Variants of an antibody Fv against a bacterial plasmid stabilization system protein

The target was a bacterial plasmid stabilization system protein: MPQLIWTPAALQDIQRLYRFLAEKDLNSAKRAVATIRHSVNILAHQPQVGRPVEEMDTEFREWPIDFGNSGYIALYHFDGHTAVLLAVRHQSEAGY

The starting binder comprised heavy and light variable domains: VH: QVQLVQSGAEVKKPGASVKVSCKAFGYTFTLRSIHWVRQAPGQGLEWVGWIKPGDGNTNYAQKFQGRVTMTRDTSISTAYMELSRLRSDDTAVYYCARSLLVDDDFDIWGQGTMVTVSS VL: DIQMTQSPSSVSASVGDRVTIACRASESIDTFLNWYQQRPGKAPQLLIYAASILESGVPSRFSGSGSGTDFTLTINSLQPEDFATYYCQQLSSSSLTFGGGTKLEIK

Computed backbone of the complex, before any changes:
């Protein structure tokens, strides 16, 4: 059965992104989290859909997530069997 | 492997208190919220409140305000719900359930704890 | 508190049937609505979140729709394991309320 593992760091990123957006618009923050959770589900079934990350090993990939006029980027690792979600950031943030 | 395991059934008299425990396994306890939901025999689901194990913050449904206290012990990954001044209509199965955020879906549920309040 | 009204309270259906269960909120809850399935003697299980998104592992015969105040859960081609009680839940306010439930029984 395909699985996507959420690391503690990825969970903390979701909480950080939620808090930032919730200060401005609570409903948008809720929708953003739901959108991120839904979008990354594909990685459990098709973990090779993400793009390779320059200057990292080929097992590291990024998955873009659209949300309104902006988006998020999920960093994950796929070892050929298990996808592991490592980080989530807003597309405007610098790095991980 | 992710699971919530609750304490055993309780039988109480009106006016007493009950404290139900919910032990978390297989995930980082402080990074997920815990909700409590009850279900009287033959009835629907009723939300009681939530606790954030990371900081101990709580929010209770208005109906239970003043009678319920939710706490946790992070060293043993366990949440607690205490309900005081029990009455017969508090007879129910009490569930704990996990969520990522306090206003998010409940993805993992405990097995339930039957609390019977009878004179 | 936002009140959630489910209808019908029970429904009898046969394996292979299509069933629709309704949930109405007393005020707009946007898409902040979940559906749960509860088999007798078991804890509820999440089926659908954000009104229409299937939880991982949930069969595609389940679908949810709606926004605002009117929501539906649809089960296409009922299977024997689908006979259970279904609950909606709003997550729009700080007091999270459930609908009264709909019991789906085998005809």
């Amino acid at each position: 059965m395909p699985q996507l593992i959420w690391t503690p760091a990825a969970l903390q990123d979701i909480q950080r992104l939620y808090r930032f957006l919730a200060e401005k618009d609570l409903n948008s923050a809720k929708r953003a989290v739901a959108t991120i959770r839904h979008s990354v589900n594909i990685l459990a079934h098709q973990p090779q859909v993400g793009r390779p990350v320059e200057e990292m090993d080929t097992e590291f990939r990024e998955w873009p997530i659209d949300f309104g006029n902006s988006g998020y980027i999920a960093l994950y690792h796929f070892d050929g069997h298990t996808a592991v979600l490592l980080a989530v950031r807003h597309q405007s943030e610098a790095g991980y | 492997q992710v699971q919530l395991v609750q304490s055993g059934a309780e039988v109480k008299k009106p006016g007493a208190s009950v404290k139900v425990s919910c032990k978390a396994f297989g995930y980082t306890f402080t990074l997920r919220s815990i909700h409590w939901v009850r279900q009287a025999p033959g009835q629907g689901l009723e939300w009681v409140g939530w606790i954030k194990p990371g900081d101990g913050n709580t929010n209770y449904a208005q109906k239970f305000q003043g009678r319920v206290t939710m706490t946790r012990d992070t060293s043993i990954s366990t949440a607690y719900m205490e309900l005081s001044r029990l009455r017969s209509d508090d007879t129910a199965v009490y569930y704990c359930a996990r969520s990522l955020l306090v206003d998010d879906d409940f993805d993992i549920w405990g097995q339930g704890t039957m609390v019977t309040v009878s004179s | 508190d936002i009140q959630m009204t489910q209808s019908p309270s029970s429904v009898s259906a046969s394996v292979g049937d299509r069933v629709t269960i309704a949930c109405r909120a007393s005020e707009s809850i946007d898409t902040f609505l979940n559906w749960y399935q509860q088999r007798p003697g078991k804890a509820p299980q999440l089926l659908i979140y954000a009104a229409s998104i299937l939880e991982s592992g949930v069969p595609s015969r389940f679908s949810g729709s709606g926004s605002g105040t009117d929501f539906t859960l649809t089960i296409n081609s009922l299977q024997p394991e689908d006979f259970a009680t279904y609950y909606c839940q709003q997550l729009s306010s700080s007091s999270l309320t459930f609908g009264g439930g709909t019991k789906l029984e085998i005809k």

The site lay on two helical stretches of the target, Pro8 to Tyr18 and Asn27 to Asn41. Numbering is sequential along each chain; binder residues are marked heavy or light, and unmarked residues belong to the target. All structures and outcomes came from computation, with no experimental measurement. Each step began from the best design so far, called the parent sequence.

The first step combined heavy L100N with light S95P. Heavy Leu100 had lain loosely against Leu11, Ile14, Gln15, Val33 and Arg37, while light Ser95 had no lasting contact. This form was predicted to grip the target less tightly. It could not be placed reliably, so contacts offered no explanation.

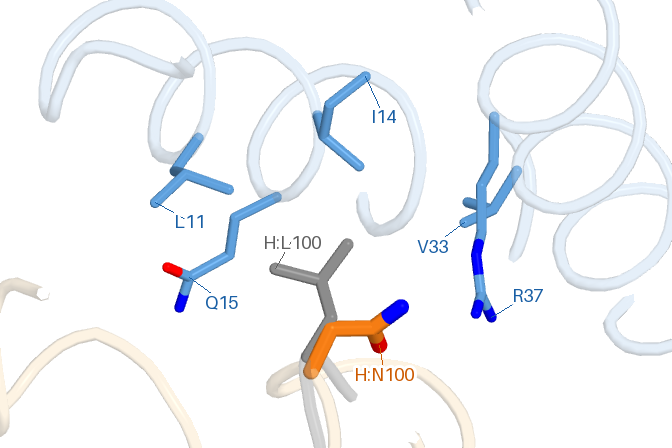
Heavy L100N beside target Leu11, Ile14, Gln15, Val33 and Arg37, with the old side chain gray, the new one orange and the target's residues blue. Only one of the repeated predictions is pictured each time, with dashes for its possible hydrogen bonds; the text follows the consensus of the predictions, so the two can differ.

Heavy V102P replaced a valine with no consistent target contact. In the model, the variant performed about on par with the parent sequence, which was retained. Proline likewise found no partner, although heavy Leu100 now rested against Arg37.

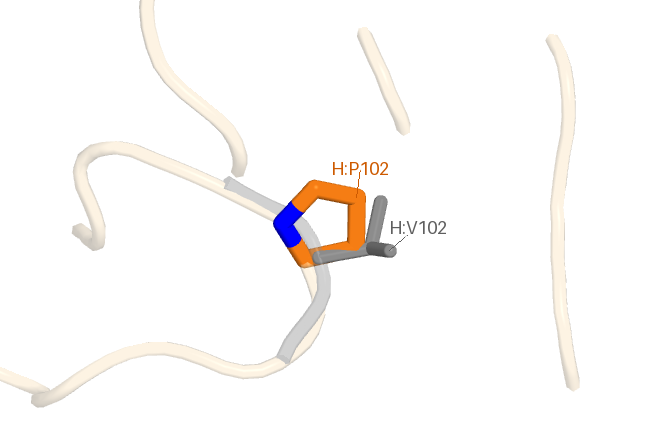
Heavy V102P, with no target residue near enough to draw.

Heavy D103F and D104E altered adjacent aspartates in CDR-H3. The first had hydrogen-bonded to Tyr18 and formed a salt bridge with Lys30; the second had paired with Arg37. The prediction was a loss in affinity. No dependable structure emerged to separate their effects.

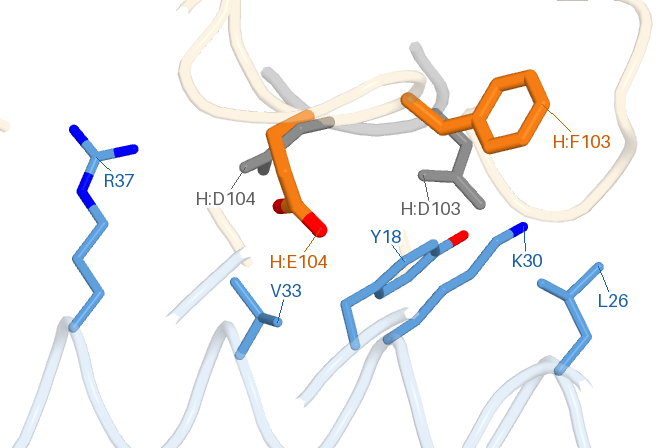
Heavy D103F and D104E with target Tyr18, Lys30, Val33 and Arg37.

Heavy T28V was paired with light F32Y. The threonine had grazed Pro8, and the phenylalanine had lain against Asn27, Lys30 and Arg31. Predicted affinity sank far below that of the parent sequence. The added hydroxyl may have been hard to accommodate, but the binding geometry was uncertain and neither edit was tested alone.

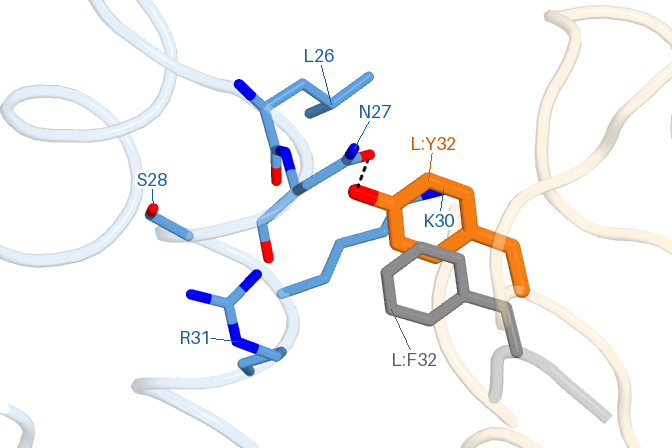
Light F32Y with target Asn27, Lys30 and Arg31.

Heavy R32F and D103T replaced an arginine that brushed Leu11 and the aspartate that engaged Tyr18 and Lys30. The variant showed a computed gain in affinity and became the parent sequence. Heavy Phe32 packed against Leu11 and heavy Thr103 against Val33, while heavy Val102 took over the Tyr18 contact from heavy Leu101. Nonpolar packing plausibly outweighed the lost polar bonds, though the credit belonged to the pair.

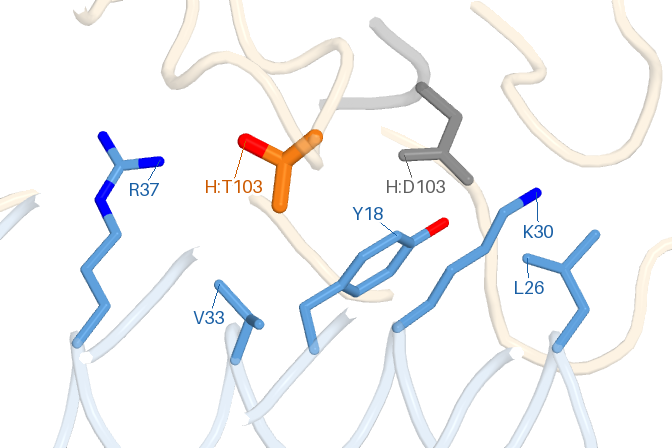
Heavy D103T with target Tyr18, Lys30 and Val33.

Heavy L31Y and light Y49A changed a leucine lying on Pro8 and Leu11 and a framework tyrosine lying on Ala34 and Arg37. Carrying both, the binder formed a weaker modelled interaction than the parent sequence. Heavy Tyr31 kept the leucine's partners, but light Ala49 lost contact, as did the backbone of light Leu91 with Lys30. Removing the framework ring was a plausible cause.

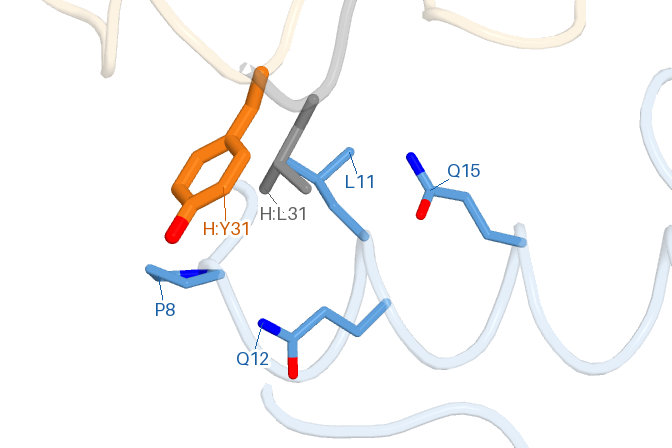
Heavy L31Y with target Pro8, Leu11, Gln12 and Gln15.

Light I53Y replaced a CDR-L2 isoleucine that rested on His38. This form was predicted to grip the target far more tightly and was carried forward. The tyrosine reached both Ala34 and His38, suggesting that its broad ring could cover the small alanine while staying against the histidine.

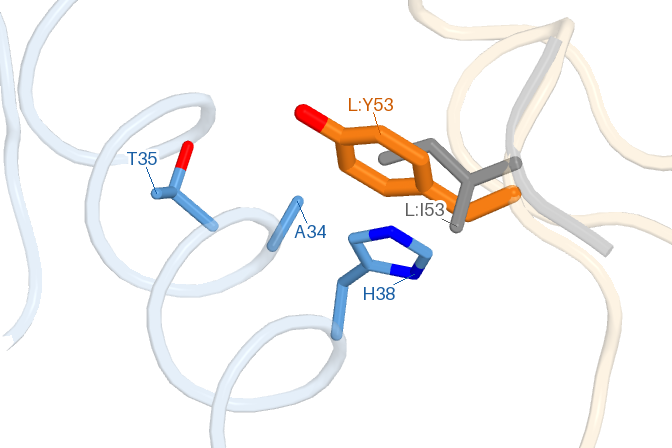
Light I53Y with target Ala34, Thr35 and His38.

Light F32S exchanged the CDR-L1 ring beside Asn27, Lys30 and Arg31 for a small polar group. The variant was predicted to perform worse than the parent sequence. Serine only skimmed Asn27 and Lys30, probably being too short to cover the aliphatic stems of the target's lysine and arginine.

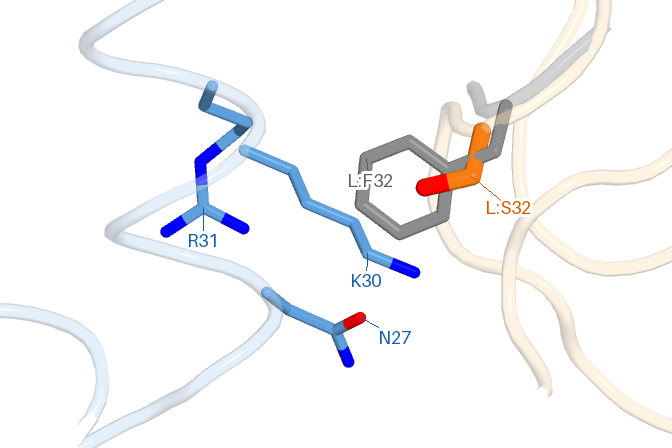
Light F32S with target Asn27, Lys30 and Arg31.

Light F32P changed the same phenylalanine, together with light L54T at a leucine that grazed Asn41. The calculation pointed to a loss in affinity. Proline held only Lys30, threonine made no stable contact, and light Ser92 lost its backbone hydrogen bond to Lys30. This was again consistent with a need for the phenyl ring.

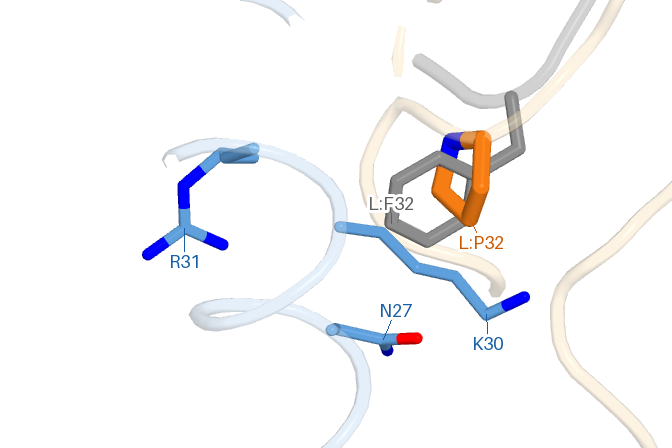
Light F32P with target Asn27, Lys30 and Arg31.

Light Y53R replaced the tyrosine spanning Ala34 and His38. Expected affinity fell far below that of the parent sequence. Arginine kept His38 and hydrogen-bonded to Thr35 but, like the earlier isoleucine, did not pack against Ala34. Its positive charge may also have suited this basic helix poorly.

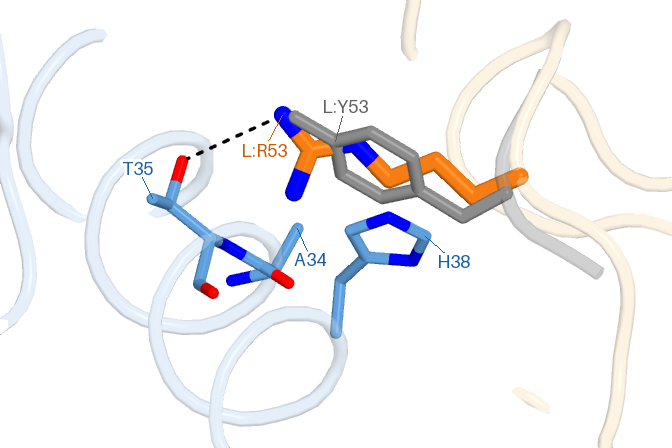
Light Y53R with target Ala34, Thr35 and His38.

Heavy V102P and light S95P were then combined. The valine by now lay against Gln15 and Tyr18, while the serine remained unengaged. The variant showed essentially no change in computed affinity and was not adopted. Heavy Pro102 kept Tyr18, light Pro95 found no partner, and new packing between heavy Leu100 and Leu11 perhaps offset the lost Gln15 contact.

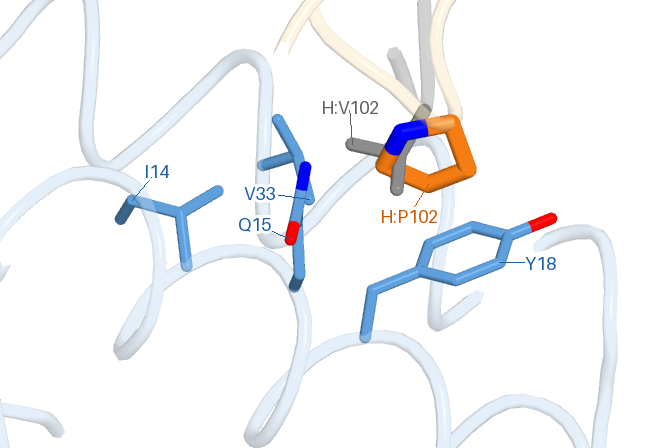
Heavy V102P with target Ile14, Gln15, Tyr18 and Val33.

Light T31S trimmed a threonine in marginal contact with Arg31. The modelled interaction roughly matched that of the parent sequence, which stayed in place. Serine made no lasting contact, so the missing methyl group had probably contributed little.

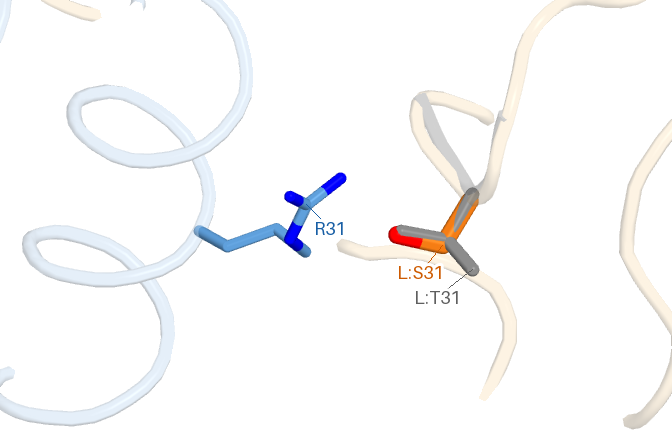
Light T31S with target Arg31.

Heavy L101R accompanied light D30E. The leucine had no steady partner in this model of the parent sequence, and the aspartate formed a salt bridge with Arg31. This form was predicted to grip far less tightly. Light Glu30 kept the bridge and added a hydrogen bond to Asn27, while heavy Arg101 just reached Gln15. These contacts did not explain the loss, although a charge near the nonpolar part of the site may have been costly.

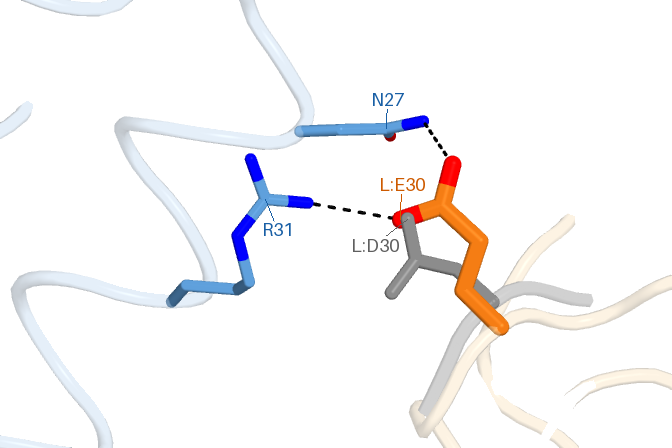
Light D30E with target Asn27 and Arg31.

Heavy V102M and light S56H replaced the valine on Gln15 and Tyr18 and a serine without regular contact. In the model, the variant performed worse than the parent sequence. Methionine retained only Tyr18, and histidine brushed Asn41, Ala44 and His45. Proline had given up Gln15 without evident penalty, so the cause remained unclear.

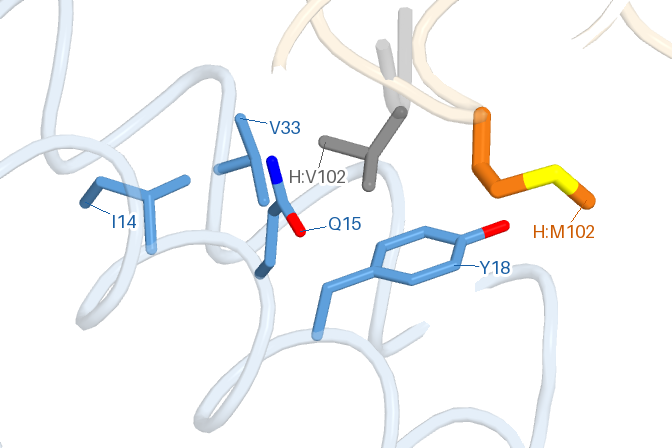
Heavy V102M with target Ile14, Gln15, Tyr18 and Val33.

Heavy V102P, at the same valine, was next joined by light L91I, at a leucine whose backbone hydrogen-bonded to Lys30. The prediction was a gain in affinity, and both edits were kept. Light Ile91 preserved the bond, while heavy Pro102 had no stable contact and heavy Thr103 left Val33. Elsewhere, heavy Leu100 settled against Leu11 and light Tyr49 against Ala34, suggesting an indirect effect on how the loops sat. The proline's earlier neutral results hinted at a role for the isoleucine, which was never tested alone.

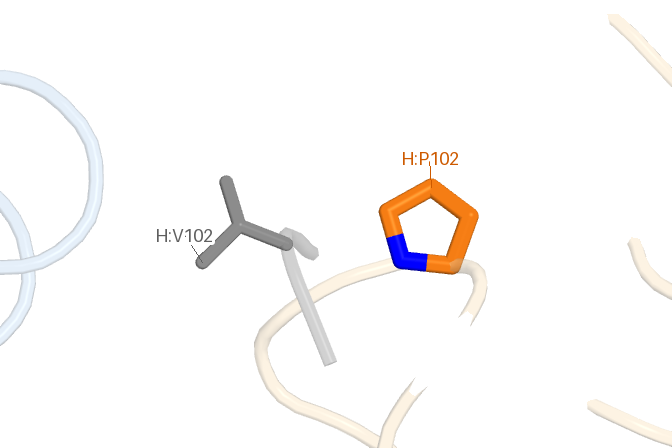
Heavy V102P, with the old binder laid onto the new pose and no target residue near enough to draw.

The best design overall carried heavy R32F, V102P and D103T with light I53Y and L91I. Its interface was modelled with confidence, and its predicted binding was far better than at the start.

Its sequence was: VH: QVQLVQSGAEVKKPGASVKVSCKAFGYTFTLFSIHWVRQAPGQGLEWVGWIKPGDGNTNYAQKFQGRVTMTRDTSISTAYMELSRLRSDDTAVYYCARSLLPTDDFDIWGQGTMVTVSS VL: DIQMTQSPSSVSASVGDRVTIACRASESIDTFLNWYQQRPGKAPQLLIYAASYLESGVPSRFSGSGSGTDFTLTINSLQPEDFATYYCQQISSSSLTFGGGTKLEIK

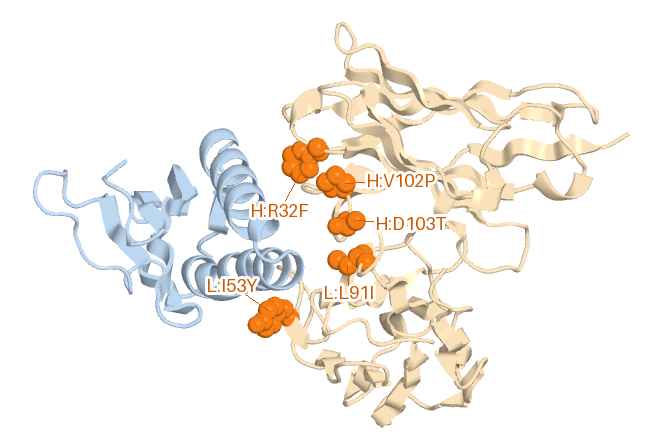
The whole final complex, with the target pale blue, the binder pale orange and side chains that differ from the start as orange spheres.

Taken together, the predictions favored nonpolar side chains at heavy 31, 32, 100 and 101, covering the target's Pro8, Leu11, Ile14, Tyr18 and Val33, with backbone hydrogen bonds to Gln15. Along the basic helix they favored aromatic rings: light Phe32 over Asn27, Lys30 and Arg31, light Tyr49 over Ala34 and Arg37, and, most clearly, light Tyr53 across Ala34 and His38. Acidic side chains complemented these, with light Asp30 pairing with Arg31 and heavy Asp105 and light Glu55 with Arg37, while the backbone at light 91 and 92 held Lys30. The predictions disfavored small residues at light 32 and arginine at light 53. On the weaker evidence of paired edits, they also argued against tyrosine at light 32, alanine at light 49, and polar or charged replacements for heavy Leu100 and Leu101.